Mutating a minibinder against the KH-like domain of GTPase Der

The target is the KH-like domain of Der from Karelsulcia muelleri: LRIKTSLLNKIILPILNKNPHPSINGKLITIKYCSQIQTYNPQFIFFTNYPNNIKESYKRFIENNIREKFNFTGIPIKILFRLK

The starting binder has 93 residues: NLYAAYGKKNYDKFISLVKKIKEAGGKSDELQIEAMVAFMDMVDDLKDKGLSKEEIKEIAKETEEEVNKILEGQDMDDFIDDLMDYVDYKIDN

Predicted structure:
């Protein structure tokens, strides 16, 4: 089922703010907001100032936290990034 | 009003995208994502310019009413809820 966007952000964004993506080439990379865009094959979109610079290890960190906090363990999920 | 002076560019872009969503029958994830970004830009601008929480909520309600008019007859409740959730998030953060 769909995770309400207010709940998703209330749980996930503080984790990301406390564990920020490392700066790359002097660029501060921030995740500003997120939303679930599909429910049947869960897909999550993250709005960021540098969508093409997110390290794979950080993508896995995000994915693991979503799985743990919302009980998606063992379920394939997809994480997308969009410029904001 | 400040809305006319500073929010209008992002508001007009947002409304244009909502009309494109209507034309697409509400089925384009990409248009919804683009519209969400334009809406976020509008709300961010209002807060950055110092509008109160009450003023931002009033503008957001008027915007929601216009979106509902444009999208009448399409089941876009989740999209509209996401817009209003962002307003609530931004005024508290």
């Amino acid at each position: 089922l769909r995770i309400k966007t207010s709940l998703l952000n209330k749980i996930i964004l503080p984790i990301l703010n406390k564990n920020p993506h490392p700066s790359i080439n002097g660029k501060l990379i921030t995740i500003k907001y997120c939303s679930q865009i599909q429910t049947y094959n869960p897909q999550f979109i993250f709005f960021t100032n540098y969508p093409n610079n997110i390290k794979e290890s950080y993508k896995r960190f995000i994915e693991n936290n979503i799985r743990e906090k919302f009980n998606f363990t063992g379920i394939p999920i997809k994480i997308l990034f969009r410029l904001k | 009003n400040l809305y006319a002076a500073y929010g209008k560019k992002n508001y007009d872009k947002f409304i244009s995208l909502v009309k494109k969503i209507k034309e697409a029958g509400g089925k384009s994830d990409e248009l919804q994502i683009e519209a969400m970004v334009a809406f976020m830009d509008m709300v961010d601008d209002l807060k950055d310019k110092g509008l109160s929480k009450e003023e931002i909520k009033e503008i957001a309600k008027e915007t929601e009413e216009e979106v509902n008019k444009i999208l009448e007859g399409q089941d876009m409740d989740d999209f509209i809820d996401d817009l209003m959730d962002y307003v609530d998030y931004k005024i508290d953060n």

The site centers on target strands carrying Y33, I37, I45 and F47, bordered by the target's basic R2, K4, R82 and K84. Binder helix 3 lays I33, V37 and M40 across the strands, while helix 5 brings D78, D82, D85, Y86 and Y89.

All structures and binding effects here are inferred by computation, not observed. Each step mutates the incumbent, the best binder so far, and residues belong to the binder unless marked as the target's.

What do D41N, D78E, Y86F and Y89E do together? They bring a large predicted loss. The variant cannot be placed reliably, so its contacts are unknown. In the incumbent, D41 and D78 form salt bridges with target K84 and R2, and both tyrosines lie against target Y33. A carboxylate at 89 may suit that ring poorly, but no mutation is isolated.

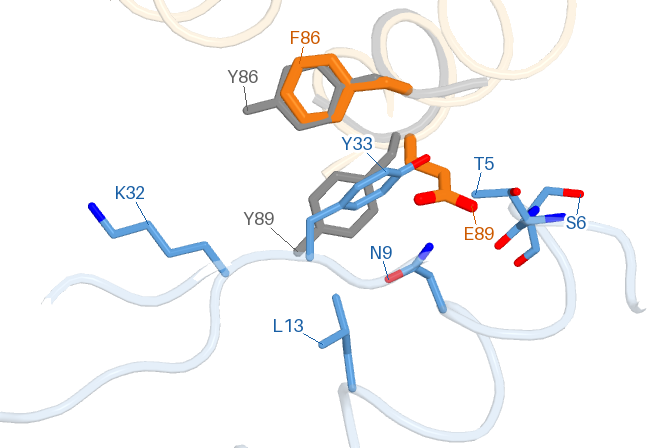
Y89E and Y86F on the earlier pose near target L13, K32 and Y33, with old side chains gray, new ones orange and target residues blue. Here and below, any dashes link polar atoms that lie close in one sampled model; a bond that most other predictions lack is treated as absent in the text.

How do E30W, D85S, Y86F and Y89K fare? This variant scores far below the incumbent, again without a dependable pose. Beforehand, E30 has no steady partner, D85 hydrogen-bonds to the backbone of target S6, and Y89 rests on target L13 and Y33. Both steps so far combine Y86F with a charge at 89, leaving either under suspicion.

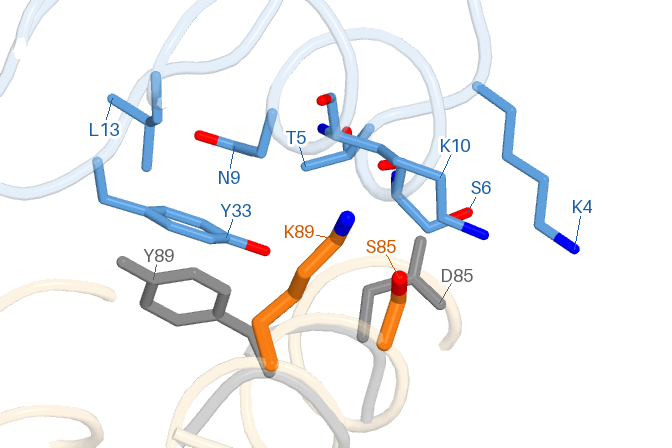
Y89K and D85S on the earlier pose, near target S6, L13 and Y33.

What follows from M36W and M40I? The modelled interaction gets weaker. M36 only grazes target F47, whereas W36 leans on target S35 and I37. I40 keeps methionine's contacts with target Y33 and F47 but loses target K84. A shorter, branched side chain may lack the reach needed there, although the bulky tryptophan could also be responsible.

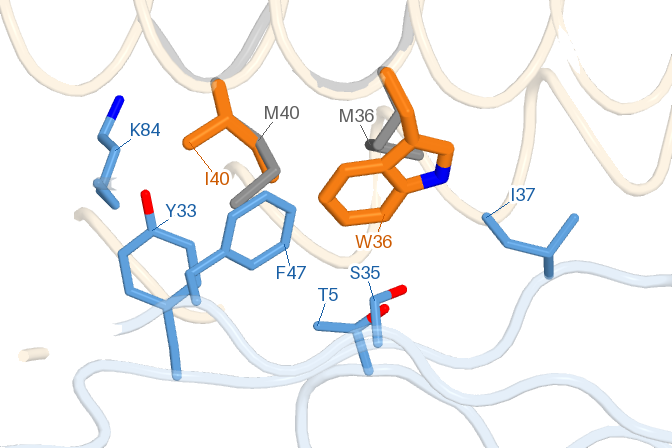
M40I and M36W near target Y33, S35, I37, F47 and K84, with the old binder laid onto the new pose.

And I33M with D82E? The pair is computed to be unfavorable. In the incumbent, I33 sits against target I45 and R82, while D82 forms a salt bridge with target R2 and hydrogen-bonds to target T5 and S35. Both mutations preserve chemical class, hinting that shape and length matter, but the variant's pose is too uncertain to tell.

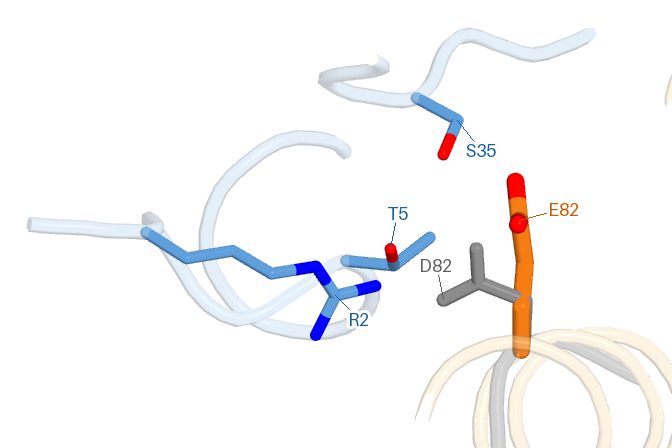
D82E on the earlier pose, beside target R2, T5 and S35.

What is the effect of D29A and I59V? They give a predicted gain, and both are carried forward. D29 in helix 3 has no steady contact, while A29 brushes target I37, T39 and Q43. Nearby Q32 now settles against target I37 and Q38 and hydrogen-bonds to the latter's backbone. Removing a charge may let the helix approach this uncharged patch. Position 59 in helix 4 stays off the interface, though it could act indirectly.

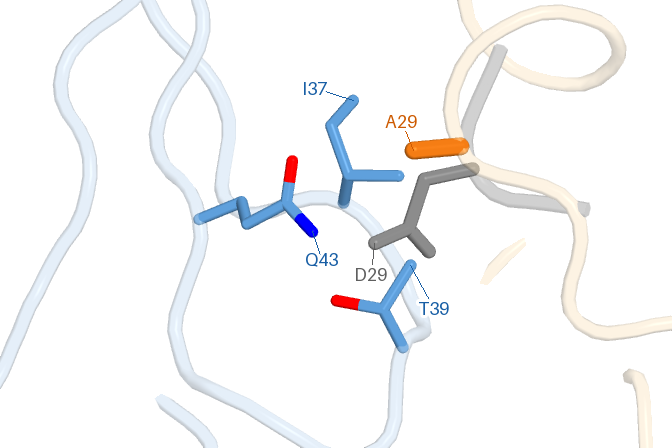
D29A near target I37, T39 and Q43, with the old binder laid onto the new pose.

How does the incumbent respond to Q32M, M36I, V37A and D44L? The modelled interaction gets much weaker, and the pose shifts. M32 loses the hydrogen bond to target Q38, and I36 keeps target F47 but loses target S35. A37 still meets target F47 and adds a backbone hydrogen bond to target K84, while L44 gives up the salt bridge to that lysine. Replacing paired polar groups with nonpolar ones plausibly contributes.

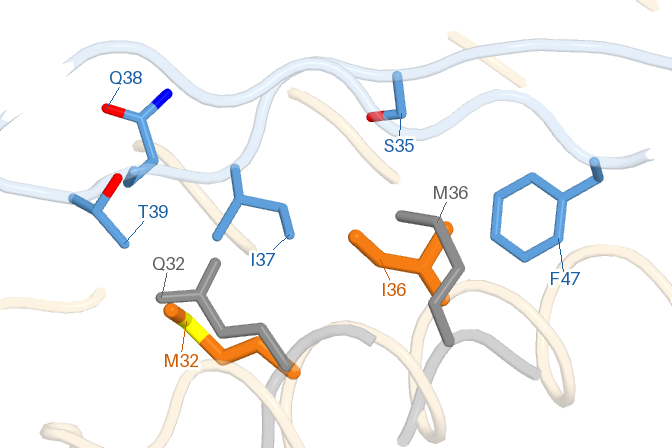
Q32M and M36I beside target S35, I37, Q38 and F47.

What about I33E and M36L? They are predicted to be deleterious. E33 gains a salt bridge with target R82 but loses target I37, L36 retains only target F47, and Q32 lets go of target Q38. The new ion pair may not repay the cost of placing a charge against hydrophobic target I45.

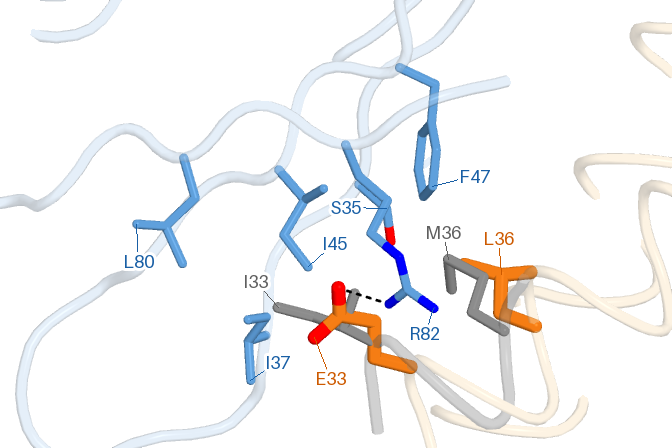
I33E and M36L among target I37, I45, F47 and R82.

Where do A29G and Q32N leave the design? It scores below the incumbent. Neither shortened residue holds a steady contact with the patch around target I37 and Q38. Further along, I33 loses target I37, and M36 loses target S35 and F47. Glycine's flexibility and asparagine's shorter reach may loosen this stretch of helix 3.

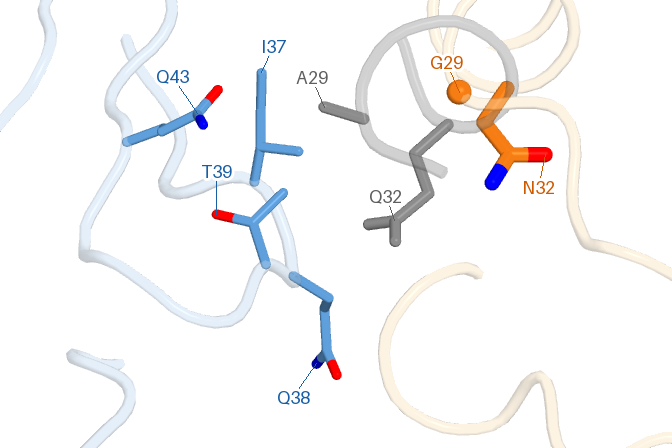
Q32N and A29G near target I37, Q38, T39 and Q43.

What comes of K27M and Y89S? The result is a predicted loss. In a binder loop, M27 rests on target Y40, where K27 skimmed target Q38 and T39. S89 loses tyrosine's hydrogen bond to the backbone of target K32 and scarcely reaches target Y33. The missing ring is a plausible cause.

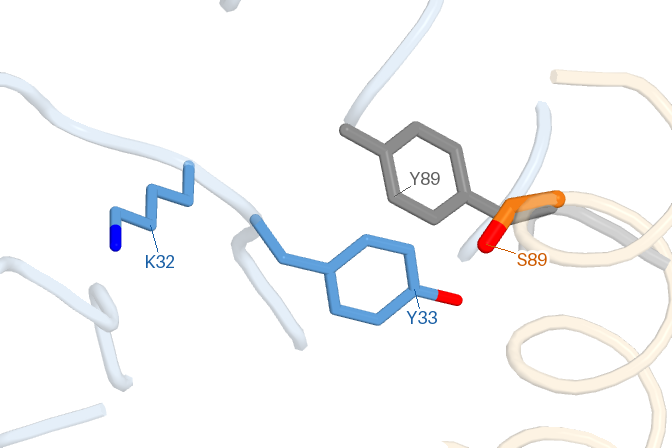
Y89S beside target K32 and Y33.

Do the loop mutations G26A and D75E change anything? They are predicted to be neutral, and the incumbent stays. Position 26 has no steady contact either way, and E75 loses a backbone hydrogen bond to target Q38. Q32 also parts from target I37 and Q38, while M36 gains target Y33, so these losses appear tolerable or compensated here.

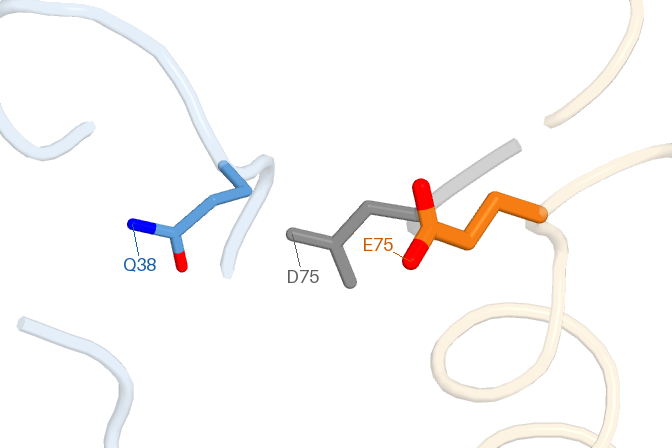
D75E beside target Q38.

What happens with I33Q and M40R? They are computed to be strongly unfavorable, and no reliable pose emerges. In the incumbent, I33 covers target I37, I45 and R82, and M40 covers target Y33, F47 and K84. Polar replacements probably suit this largely hydrophobic surface poorly, and arginine may also be repelled by target K84.

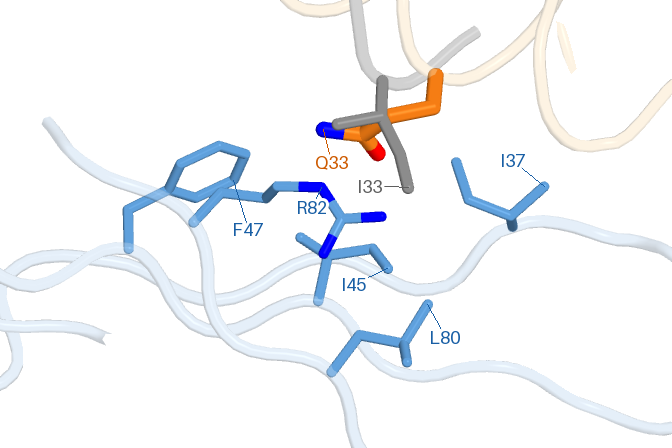
I33Q among target I37, I45, F47, L80 and R82.

How do E34D and Y89F compare? They score above the incumbent, and both are kept. D34 forms a salt bridge with target R82, where E34 had no steady partner. F89 gives up the hydrogen bond to target K32 but lies against target L13 as well as target Y33. This suggests that the ring matters more than its hydroxyl, though either mutation could supply the gain.

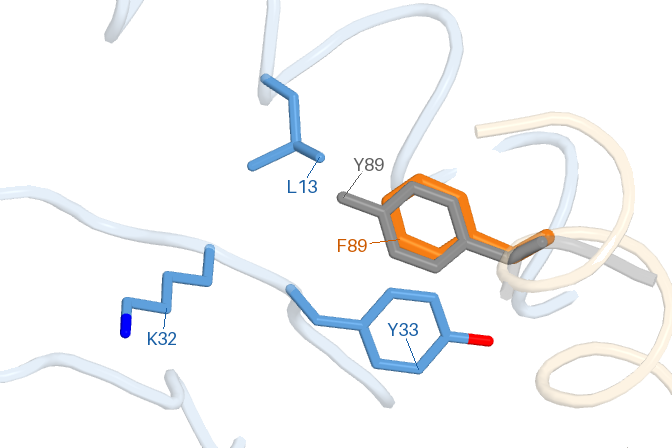
Y89F beside target L13, K32 and Y33.

What do A29I, Q32E, V37I and Y86F bring? The predicted loss is large. I29 only grazes target I37, and E32 loses glutamine's hold on target I37 and Q38. Binder I37 and F86 still meet target F47 and Y33 respectively, but M36 loses target F47. Added bulk and charge may unsettle helix 3, while the contacts reveal no clear role for Y86F beyond a lost backbone hydrogen bond.

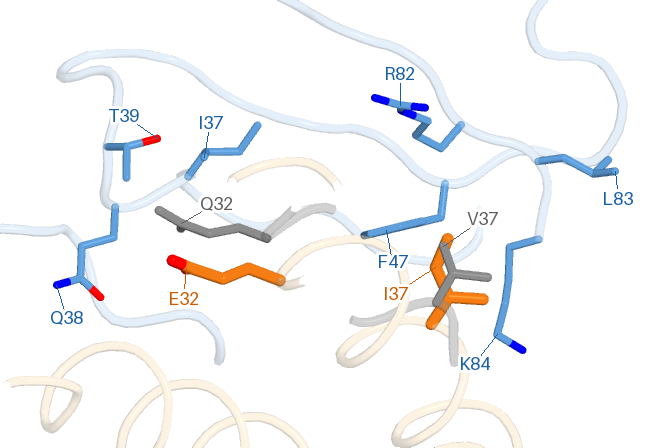
V37I and Q32E near target I37, Q38 and F47.

And M76Q together with D85K? The modelled interaction becomes far weaker. Q76 loses a light loop contact with target Q38. K85 stays against target T5 but loses the hydrogen bond to the backbone of target S6, and Q32 disengages too. Reversing a charge near target K4 is a likely contributor.

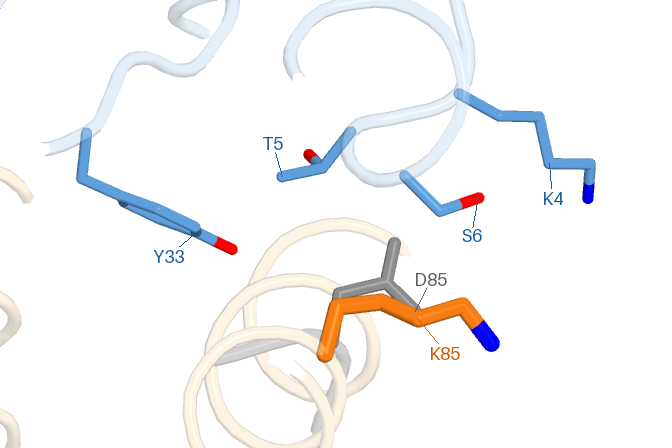
D85K near target K4, T5, S6 and Y33.

What results from M36R and D75G? The variant scores about level with the incumbent and is not adopted. R36 trades contact with target F47 for a hydrogen bond to target S35. G75 loses its backbone hydrogen bond to target Q38, keeping only a faint touch. Position 36 seems able to accept a long polar side chain that finds a partner.

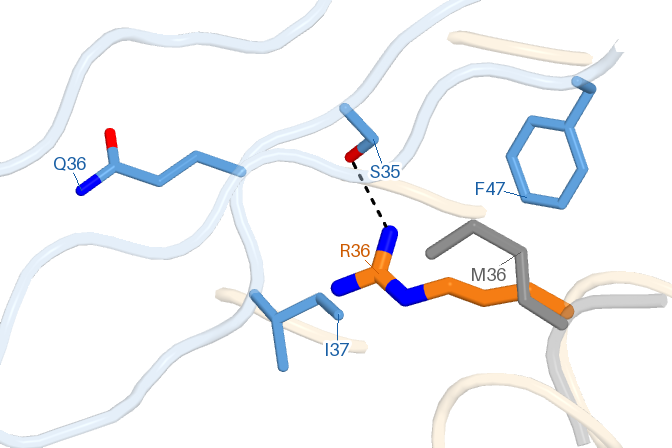
M36R beside target S35, Q36, I37 and F47.

How do F14L, D41A, V67A and D75G turn out? They give a large predicted gain, and all are kept. Positions 14 and 67, in helices 2 and 4, remain off the interface. A41 loses the salt bridge to target K84, and the backbones at 75, 78 and 79 release target Q38. Meanwhile, M40 gains target Y33, and D81 forms salt bridges with target R2 and K4. The helices may settle differently, but the mutated residues' own contacts do not explain the gain, and none can be credited alone.

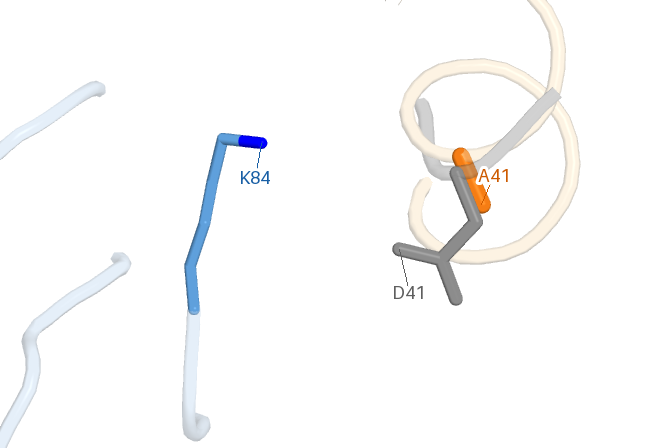
D41A beside target K84.

The best design overall carries F14L, D29A, E34D, D41A, I59V, V67A, D75G and Y89F, and is computed to be far more favorable than the start: NLYAAYGKKNYDKLISLVKKIKEAGGKSAELQIDAMVAFMAMVDDLKDKGLSKEEIKEVAKETEEEANKILEGQGMDDFIDDLMDYVDFKIDN

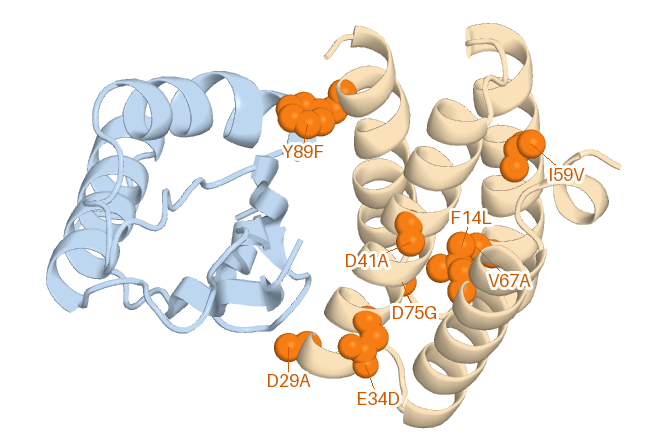
The final complex, with the target pale blue, the binder pale orange and side chains that differ from the start as orange spheres.

The predictions favor a hydrophobic face on helix 3, with I33, M36 and M40 covering target Y33, I37, I45 and F47. Beside it, they favor a small alanine at 29 and a glutamine at 32 that can reach the backbone of target Q38. On helix 5, they favor aromatic rings, with Y86 against target Y33 and K84, and F89 against target L13 and Y33.

Around this center, the modelled interface relies on acidic side chains: D78, D81, D82 and D85 face the target stretch from R2 to S6, D44 pairs with target K84, and E30 pairs with target R82 in the final model. The acids at 41 and 75 appear dispensable. The predictions argue against polar residues at 33 and 40, a charged or small residue at 89, lysine at 85, and replacing Q32 or Y86. Because every step combines mutations, each of these preferences remains an inference.